The binder covers a patch of loops, helices and strands on a metallo-beta-lactamase domain-containing protein, a surface that mixes acidic, basic and hydrophobic side chains. Every structure here is predicted, and every outcome is computed from those structures rather than measured.

Target sequence: MVVASPPPRINLCQRLTTTGRFPRPNFGAATSPPGVDVHYLDRGTITADRAYMIDSSTMATVADPDPEHALVECPVYNLLIDHPKGTVLWDTGSHPDAGDGYWPTPLFEAFHHEDADEHTLPAALADAGTAISDIDAVVASHLHLDHAGGLRHFAGTDTPIYVHERELGYAYRSAATDTGSIAYHSPDFDRALNWRVVAVDRGRRQLYPGLDLLHLPGHTPGLLGLYLEPEDGAAPAIVAGDEAYQRENYEDGVPMATSLLSSLADWRESRRRVRDLARRTTADVFCGHDTRDAARLAARF

Starting minibinder, 68 residues: GEAKQREIRKLEKKLRNLFEQLRKLIKYFNDNHESPSDDGYEEDLGYILSVIAMIEATTAELEAVKRQ

Co-folded model of the target and the binder:
Amino acid sequence: MVVASPPPRINLCQRLTTTGRFPRPNFGAATSPPGVDVHYLDRGTITADRAYMIDSSTMATVADPDPEHALVECPVYNLLIDHPKGTVLWDTGSHPDAGDGYWPTPLFEAFHHEDADEHTLPAALADAGTAISDIDAVVASHLHLDHAGGLRHFAGTDTPIYVHERELGYAYRSAATDTGSIAYHSPDFDRALNWRVVAVDRGRRQLYPGLDLLHLPGHTPGLLGLYLEPEDGAAPAIVAGDEAYQRENYEDGVPMATSLLSSLADWRESRRRVRDLARRTTADVFCGHDTRDAARLAARF
Amino acid sequence: GEAKQREIRKLEKKLRNLFEQLRKLIKYFNDNHESPSDDGYEEDLGYILSVIAMIEATTAELEAVKRQ
Repeated sequence: MVVASPPPRINLCQRLTTTGRFPRPNFGAATSPPGVDVHYLDRGTITADRAYMIDSSTMATVADPDPEHALVECPVYNLLIDHPKGTVLWDTGSHPDAGDGYWPTPLFEAFHHEDADEHTLPAALADAGTAISDIDAVVASHLHLDHAGGLRHFAGTDTPIYVHERELGYAYRSAATDTGSIAYHSPDFDRALNWRVVAVDRGRRQLYPGLDLLHLPGHTPGLLGLYLEPEDGAAPAIVAGDEAYQRENYEDGVPMATSLLSSLADWRESRRRVRDLARRTTADVFCGHDTRDAARLAARF
Repeated sequence: GEAKQREIRKLEKKLRNLFEQLRKLIKYFNDNHESPSDDGYEEDLGYILSVIAMIEATTAELEAVKRQ
């Protein structure tokens, strides 16, 4: 055990130590949170234009008038979170028939999830020793078609589905009108689901001790990320989801394509807040569709 | 037994992880705070104290397992 002498600026902590008993933390409802155990659920891979993920990657300049065009692999994953208070599923992936008529053809060609039928939600759960009926709660990060495609398994059940209030409204408006995102497919979410609406604005809400929801608007108005305390005592994990598709979005501040943003200003603020939280807590940050981060996240737990 | 030794190694790994977290948190705190009135002071101190509490709980658990 390493006994560190506090630096001069942490003199308050040192004084508490010299009074005999180290006081327990008392910052609001904060106590020592239980760790969570997380299982990475592989839902296959979307192939899409890199320009969707990293804006301006194909924008010509006088110095480079014919920039390279490329496709990029975008893993689709869910997280199965084992917590003493219940088993939580984060996101539900694509519908298995995405490439067999379920998604509109232009969306399937642009966001090509060819192996969706080889990586179904029930199969991914079974690989982790779990069934749909074992899920005590679902957190929908947002309702785009590669995240909401498995919600059908919970239709007609009492399983709570946590979704942000601004996401639910935006999804229905987008699907019903030509205003909003083209990536909402109403058959995914317009079902008899037991919605639990999250109303936190640009903050965090504890679902269970060690498992917080983060409101990260930008990609969509109600995107929910996660803040997780791992069971093994390693650094906290921030699952940013689609607020950062790729490391370049997070590390370099390059946004995704405008057609995939509800608000650039919100996206920039949410990125700044995630970066600040990560520095203050020493948390690792995981992007939503990056092969490097998918591998890191799968190995992390 | 072997199960006991696996639990000991798991708890020892957890302690190593928590001490690394503590080191980083203390460095951040001292780099960014000069007085209790600084913005974010109480929140950042809370992160430090929470990790210390986890170290204390994990140390107690490890000692209990070793006594089995």

At the start, binder helix 1 runs along the target's E231–A235 loop and R279–T282 segment, while helix 2 meets target R280, T281, F22, P25 and F27. Each mutant makes one replacement in the running best, initially the starting design, and is compared with it. Residues belong to the binder unless marked as the target's.

## Mutant 1: K13→S

What happens when K13 in helix 1 is shortened to serine?

Result: K13→S is predicted to be harmful and is dropped. K13 only grazes target D232, yet the mutant cannot be placed reliably on the target. Lost charge attraction or a less stable helix might contribute, but so faint a contact explains little.

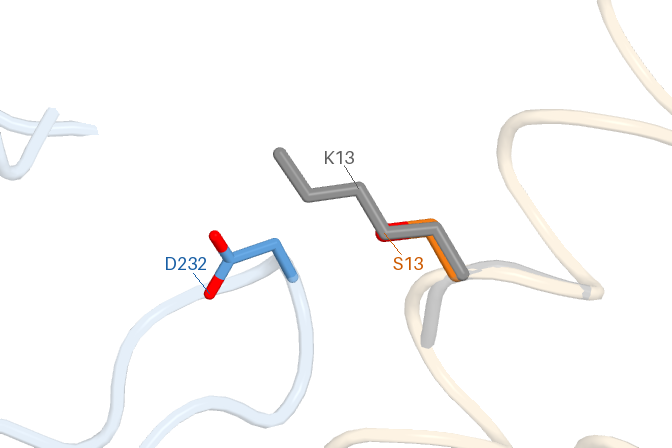
K13→S is overlaid on the earlier pose near target D232, with the old side chain gray, the new one orange and the target residue blue. Each close-up shows one of several predicted models, with close polar atoms joined by dashes; the text goes by what most predictions agree on, which may be fewer bonds.

## Mutant 2: F29→N

How does polar asparagine fare in place of F29 in helix 1?

Result: F29→N underperforms in silico, so F29 stays. Its ring rests against target I10, whereas the mutant has no dependable pose. A small amide is probably a poor substitute in this hydrophobic contact.

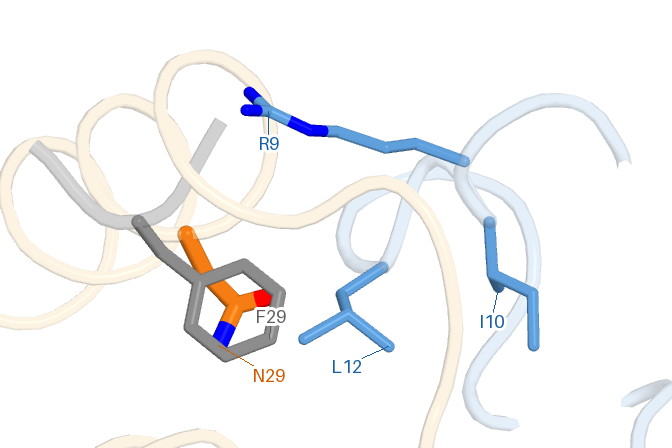
F29→N is shown with target R9, I10 and L12.

## Mutant 3: Y28→Q

Can glutamine stand in for Y28 in helix 1?

Result: Y28→Q is expected to reduce affinity and is set aside. Tyrosine lies against target R279 and R280; with glutamine, the binder's placement becomes uncertain. Aromatic rings offer arginines a broad, flat surface, which may be what glutamine lacks.

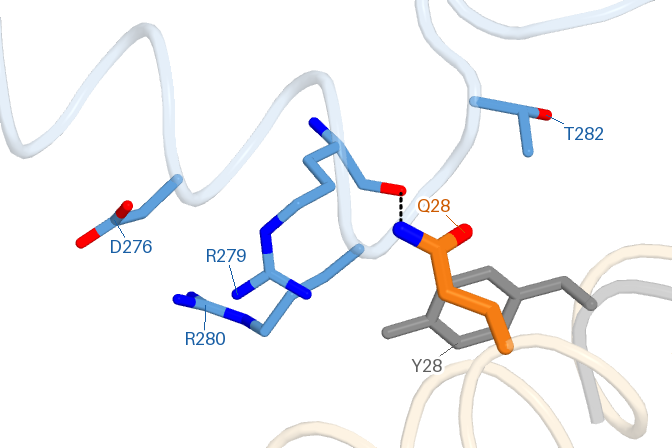
Y28→Q appears beside target D276, R279, R280 and T282.

## Mutant 4: N17→Q

What follows from lengthening N17 in helix 1 to glutamine?

Result: The predicted effect of N17→Q is negative, and N17 remains. Asparagine hydrogen-bonds to the backbone of target D232 and fits against target G233 and A234. The mutant keeps an amide but yields no convincing pose, suggesting that side-chain length matters against this loop.

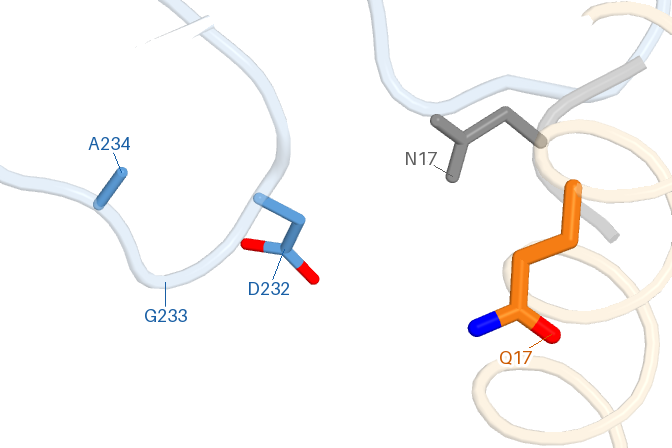
N17→Q is drawn with target D232, G233 and A234.

## Mutant 5: D44→R

What does reversing the charge of D44 in helix 2 do?

Result: D44→R makes the design less likely to bind, by the model, and is discarded. Aspartate forms a salt bridge with target R280, while the mutant finds no reliable placement. Arginine presumably turns that attraction into repulsion.

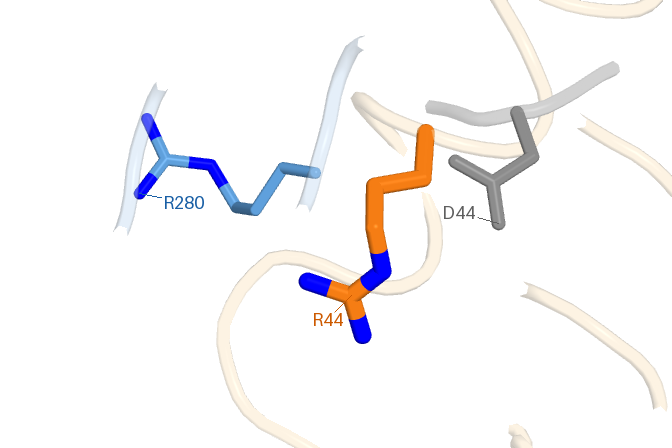
D44→R is shown with target R280.

## Mutant 6: E43→N

How does neutral asparagine compare with E43 in helix 2?

Result: E43→N underperforms in silico, leaving the starting design as the running best. Glutamate makes a salt bridge to target R280, and the mutant's pose is uncertain. Losing both charge and reach is a plausible cause.

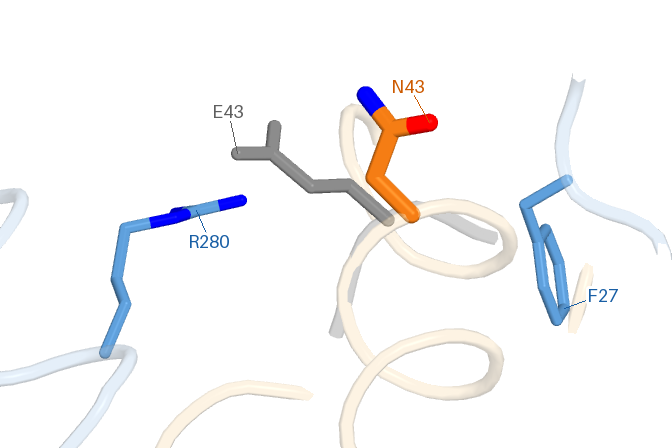
E43→N is superimposed on the earlier pose, with target F27 and R280.

## Mutant 7: G40→Y

What happens when tyrosine replaces G40 in the loop between the binder's helices?

Result: G40→Y is predicted to be helpful, and this mutant becomes the running best. Glycine hydrogen-bonds to target R280 through its backbone; tyrosine instead packs against that arginine. The added surface seems to outweigh the loss of both this bond and one from Q21 to the backbone of target A234.

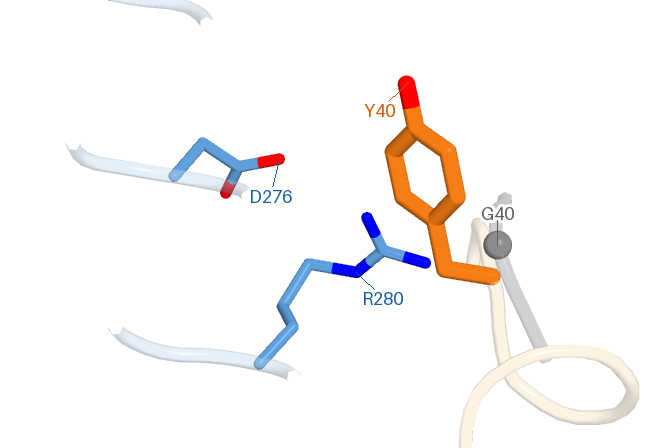
G40→Y appears with target D276 and R280.

## Mutant 8: E34→D

Does trimming loop residue E34 to aspartate matter?

Result: E34→D is predicted to be harmless, but offers no clear gain and is not kept. Glutamate only brushes target P6, and aspartate holds no lasting contact. Although the pose shifts, neither acid appears to contribute much.

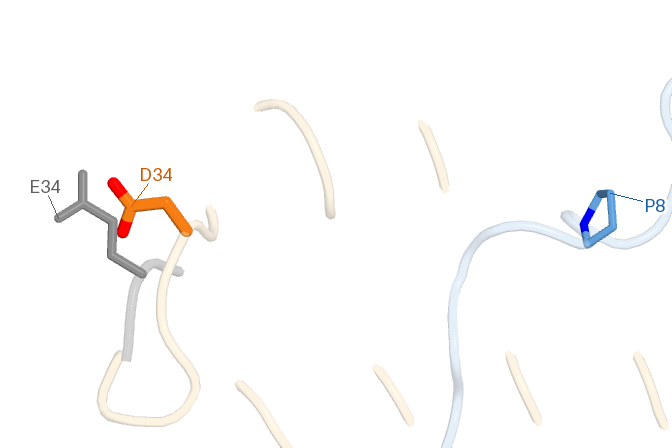
E34→D is drawn with target P8.

## Mutant 9: S50→R

How does arginine fare in place of S50 in helix 2?

Result: S50→R is expected to enhance affinity greatly and joins Y40 in the running best. Serine scarcely reaches target F27, whereas arginine lies against target P33 and E229 and forms a salt bridge with the latter. Pairing a long, positive side chain with this acid probably drives the gain.

The pose also shifts. Q21 regains its bond to the backbone of target A234 and I52 meets target C13, while K10 loses its salt bridge to target E231 and L25 leaves target T282.

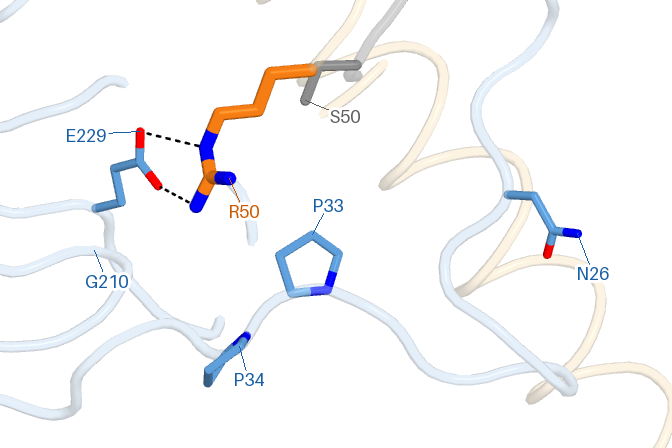
S50→R is shown among target N26, P33, P34, G210 and E229.

## Mutant 10: M54→R

What comes of exchanging M54, a turn further along helix 2, for arginine?

Result: M54→R outperforms the running best in silico and is carried forward. Methionine rests on target P33; arginine hydrogen-bonds to the backbone of target P230 and E231. Its guanidinium group can donate bonds to carbonyl oxygens, which likely suits this acidic loop.

Elsewhere, K14 settles against target E231. Q21 gives up its bonds to target G233 and A234, and its packing on the latter, for hydrogen bonds to target T282 and the backbone of target T281.

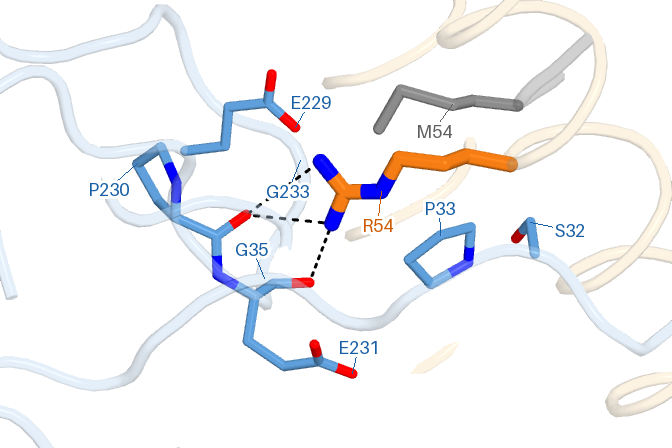
M54→R appears with target residues including P33, E229, P230 and E231.

## Mutant 11: R16→M

What is the effect of uncharged methionine at R16 in helix 1?

Result: The predicted effect of R16→M is neutral, so R16 stays. Neither side chain engages the target consistently, which may explain the indifference. L22 gains a contact with target C13 without evident benefit.

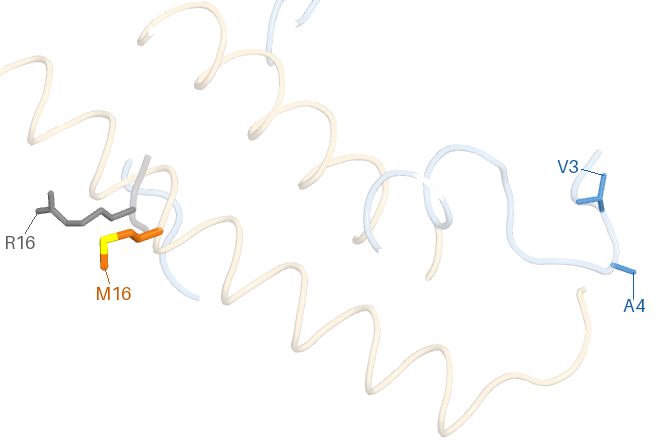
R16→M is drawn with target V3 and A4.

## Mutant 12: E43→P

How does the design respond to proline at E43 in helix 2?

Result: By the model, E43→P leaves it far less likely to bind, and the replacement is rejected. In the running best, glutamate forms salt bridges with target R204 and R280; proline merely skims target L16 and R280. As with asparagine, the missing charge is a likely cause, and proline may also disturb the helix.

The binder moves, losing contacts of K14, Q21 and Y28 with target E231, T281 and R279, respectively. New ones, including a hydrogen bond from the D39 backbone to target R279, do not compensate.

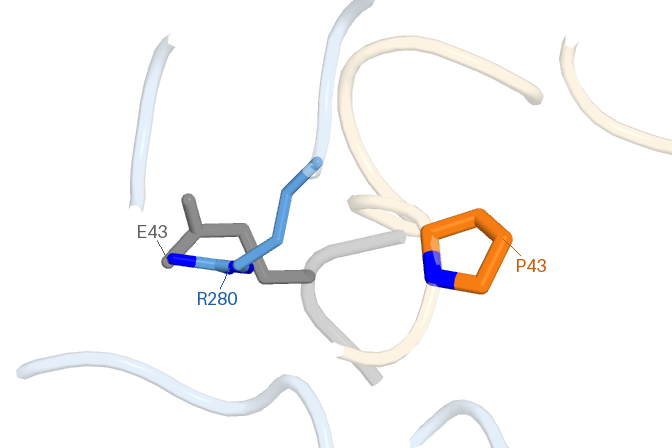
E43→P is shown with target R280, with the old binder laid onto the new pose.

## Mutant 13: Y28→F

What happens when Y28 in helix 1 loses its hydroxyl to become phenylalanine?

Result: Y28→F leaves expected affinity about the same and is not adopted. Phenylalanine lies against target R279 and R280 as tyrosine does, though the pose shifts and D44 no longer packs against target R280. Together with the glutamine mutant, this suggests that the ring matters more than the hydroxyl.

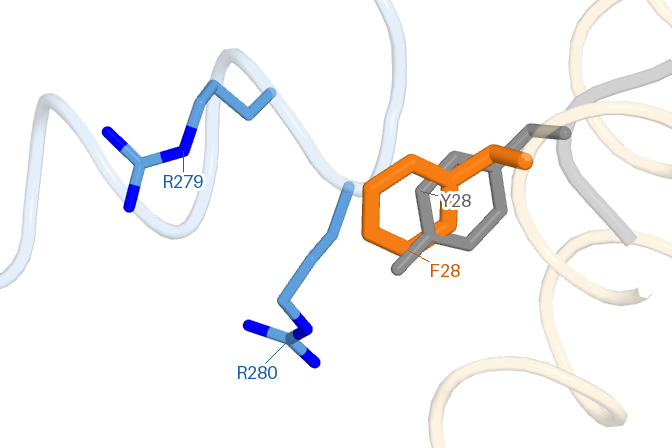
Y28→F appears beside target R279 and R280.

## Mutant 14: F19→Y

Does adding a hydroxyl to F19 in helix 1 change anything?

Result: F19→Y performs about level with the running best in silico, so F19 remains. Phenylalanine touches target L12, while tyrosine has no persistent partner on the target. That hydrophobic contact appears dispensable.

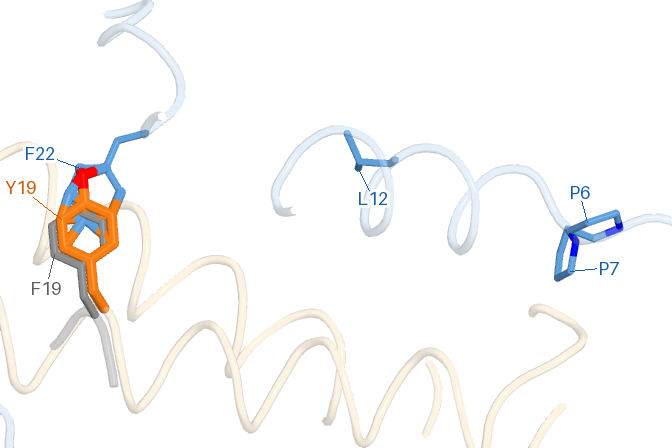
F19→Y is drawn with target P6, P7, L12 and F22.

## Mutant 15: R54→D

How does aspartate compare with R54 in helix 2?

Result: The predicted effect of R54→D is strongly negative, and R54 is retained. Arginine's bonds to the backbone of target P230 and E231 give way to contacts with target T31 and S32, including hydrogen bonds to the latter. In the shifted pose, Q21 returns to target G233 and A234, but K14 loses its salt bridge, hydrogen bond and packing with target E231. Aspartate cannot donate arginine's bonds and, unlike methionine, may be repelled by the acidic loop.

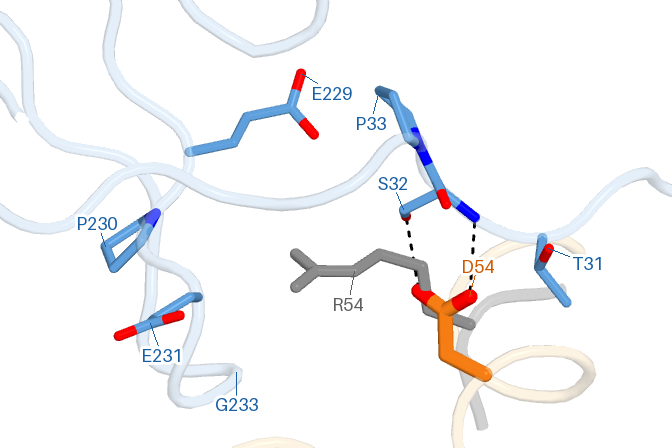
R54→D is shown with target residues including T31, S32, P230 and E231.

## The overall best

The best design is mutant 10, which carries G40→Y, S50→R and M54→R. It far outperforms the start in silico, and its interface is predicted with confidence.

Final sequence: GEAKQREIRKLEKKLRNLFEQLRKLIKYFNDNHESPSDDYYEEDLGYILRVIARIEATTAELEAVKRQ

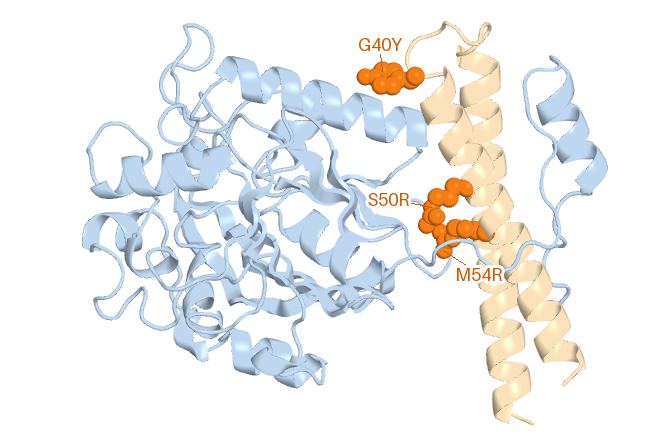
The final complex has the target in pale blue and the binder in pale orange, with orange spheres for side chains that differ from the start.

## What this target wants from a binder

The predictions favor matching two oppositely charged regions. Facing the target's acidic E229–D232 stretch, they favor long, positive side chains: R50 for a salt bridge and R54 for bonds to the backbone, with K14 also pairing with target E231. Against the same loop, position 17 does better with asparagine than with the longer glutamine.

Around target R204, R279 and R280, they favor acids at positions 43 and 44, an aromatic ring at 28 and tyrosine over glycine at 40. Hydrophobic F29 and L45 cover target F22 in the final model, although only position 29 is tested, in an earlier pose.

Positions 16, 19 and 34 tolerate the replacements tried. The predictions argue against aspartate at 54, arginine at 44, loss of the acid at 43 (especially to proline), amides in place of the rings at 28 and 29, and serine at 13.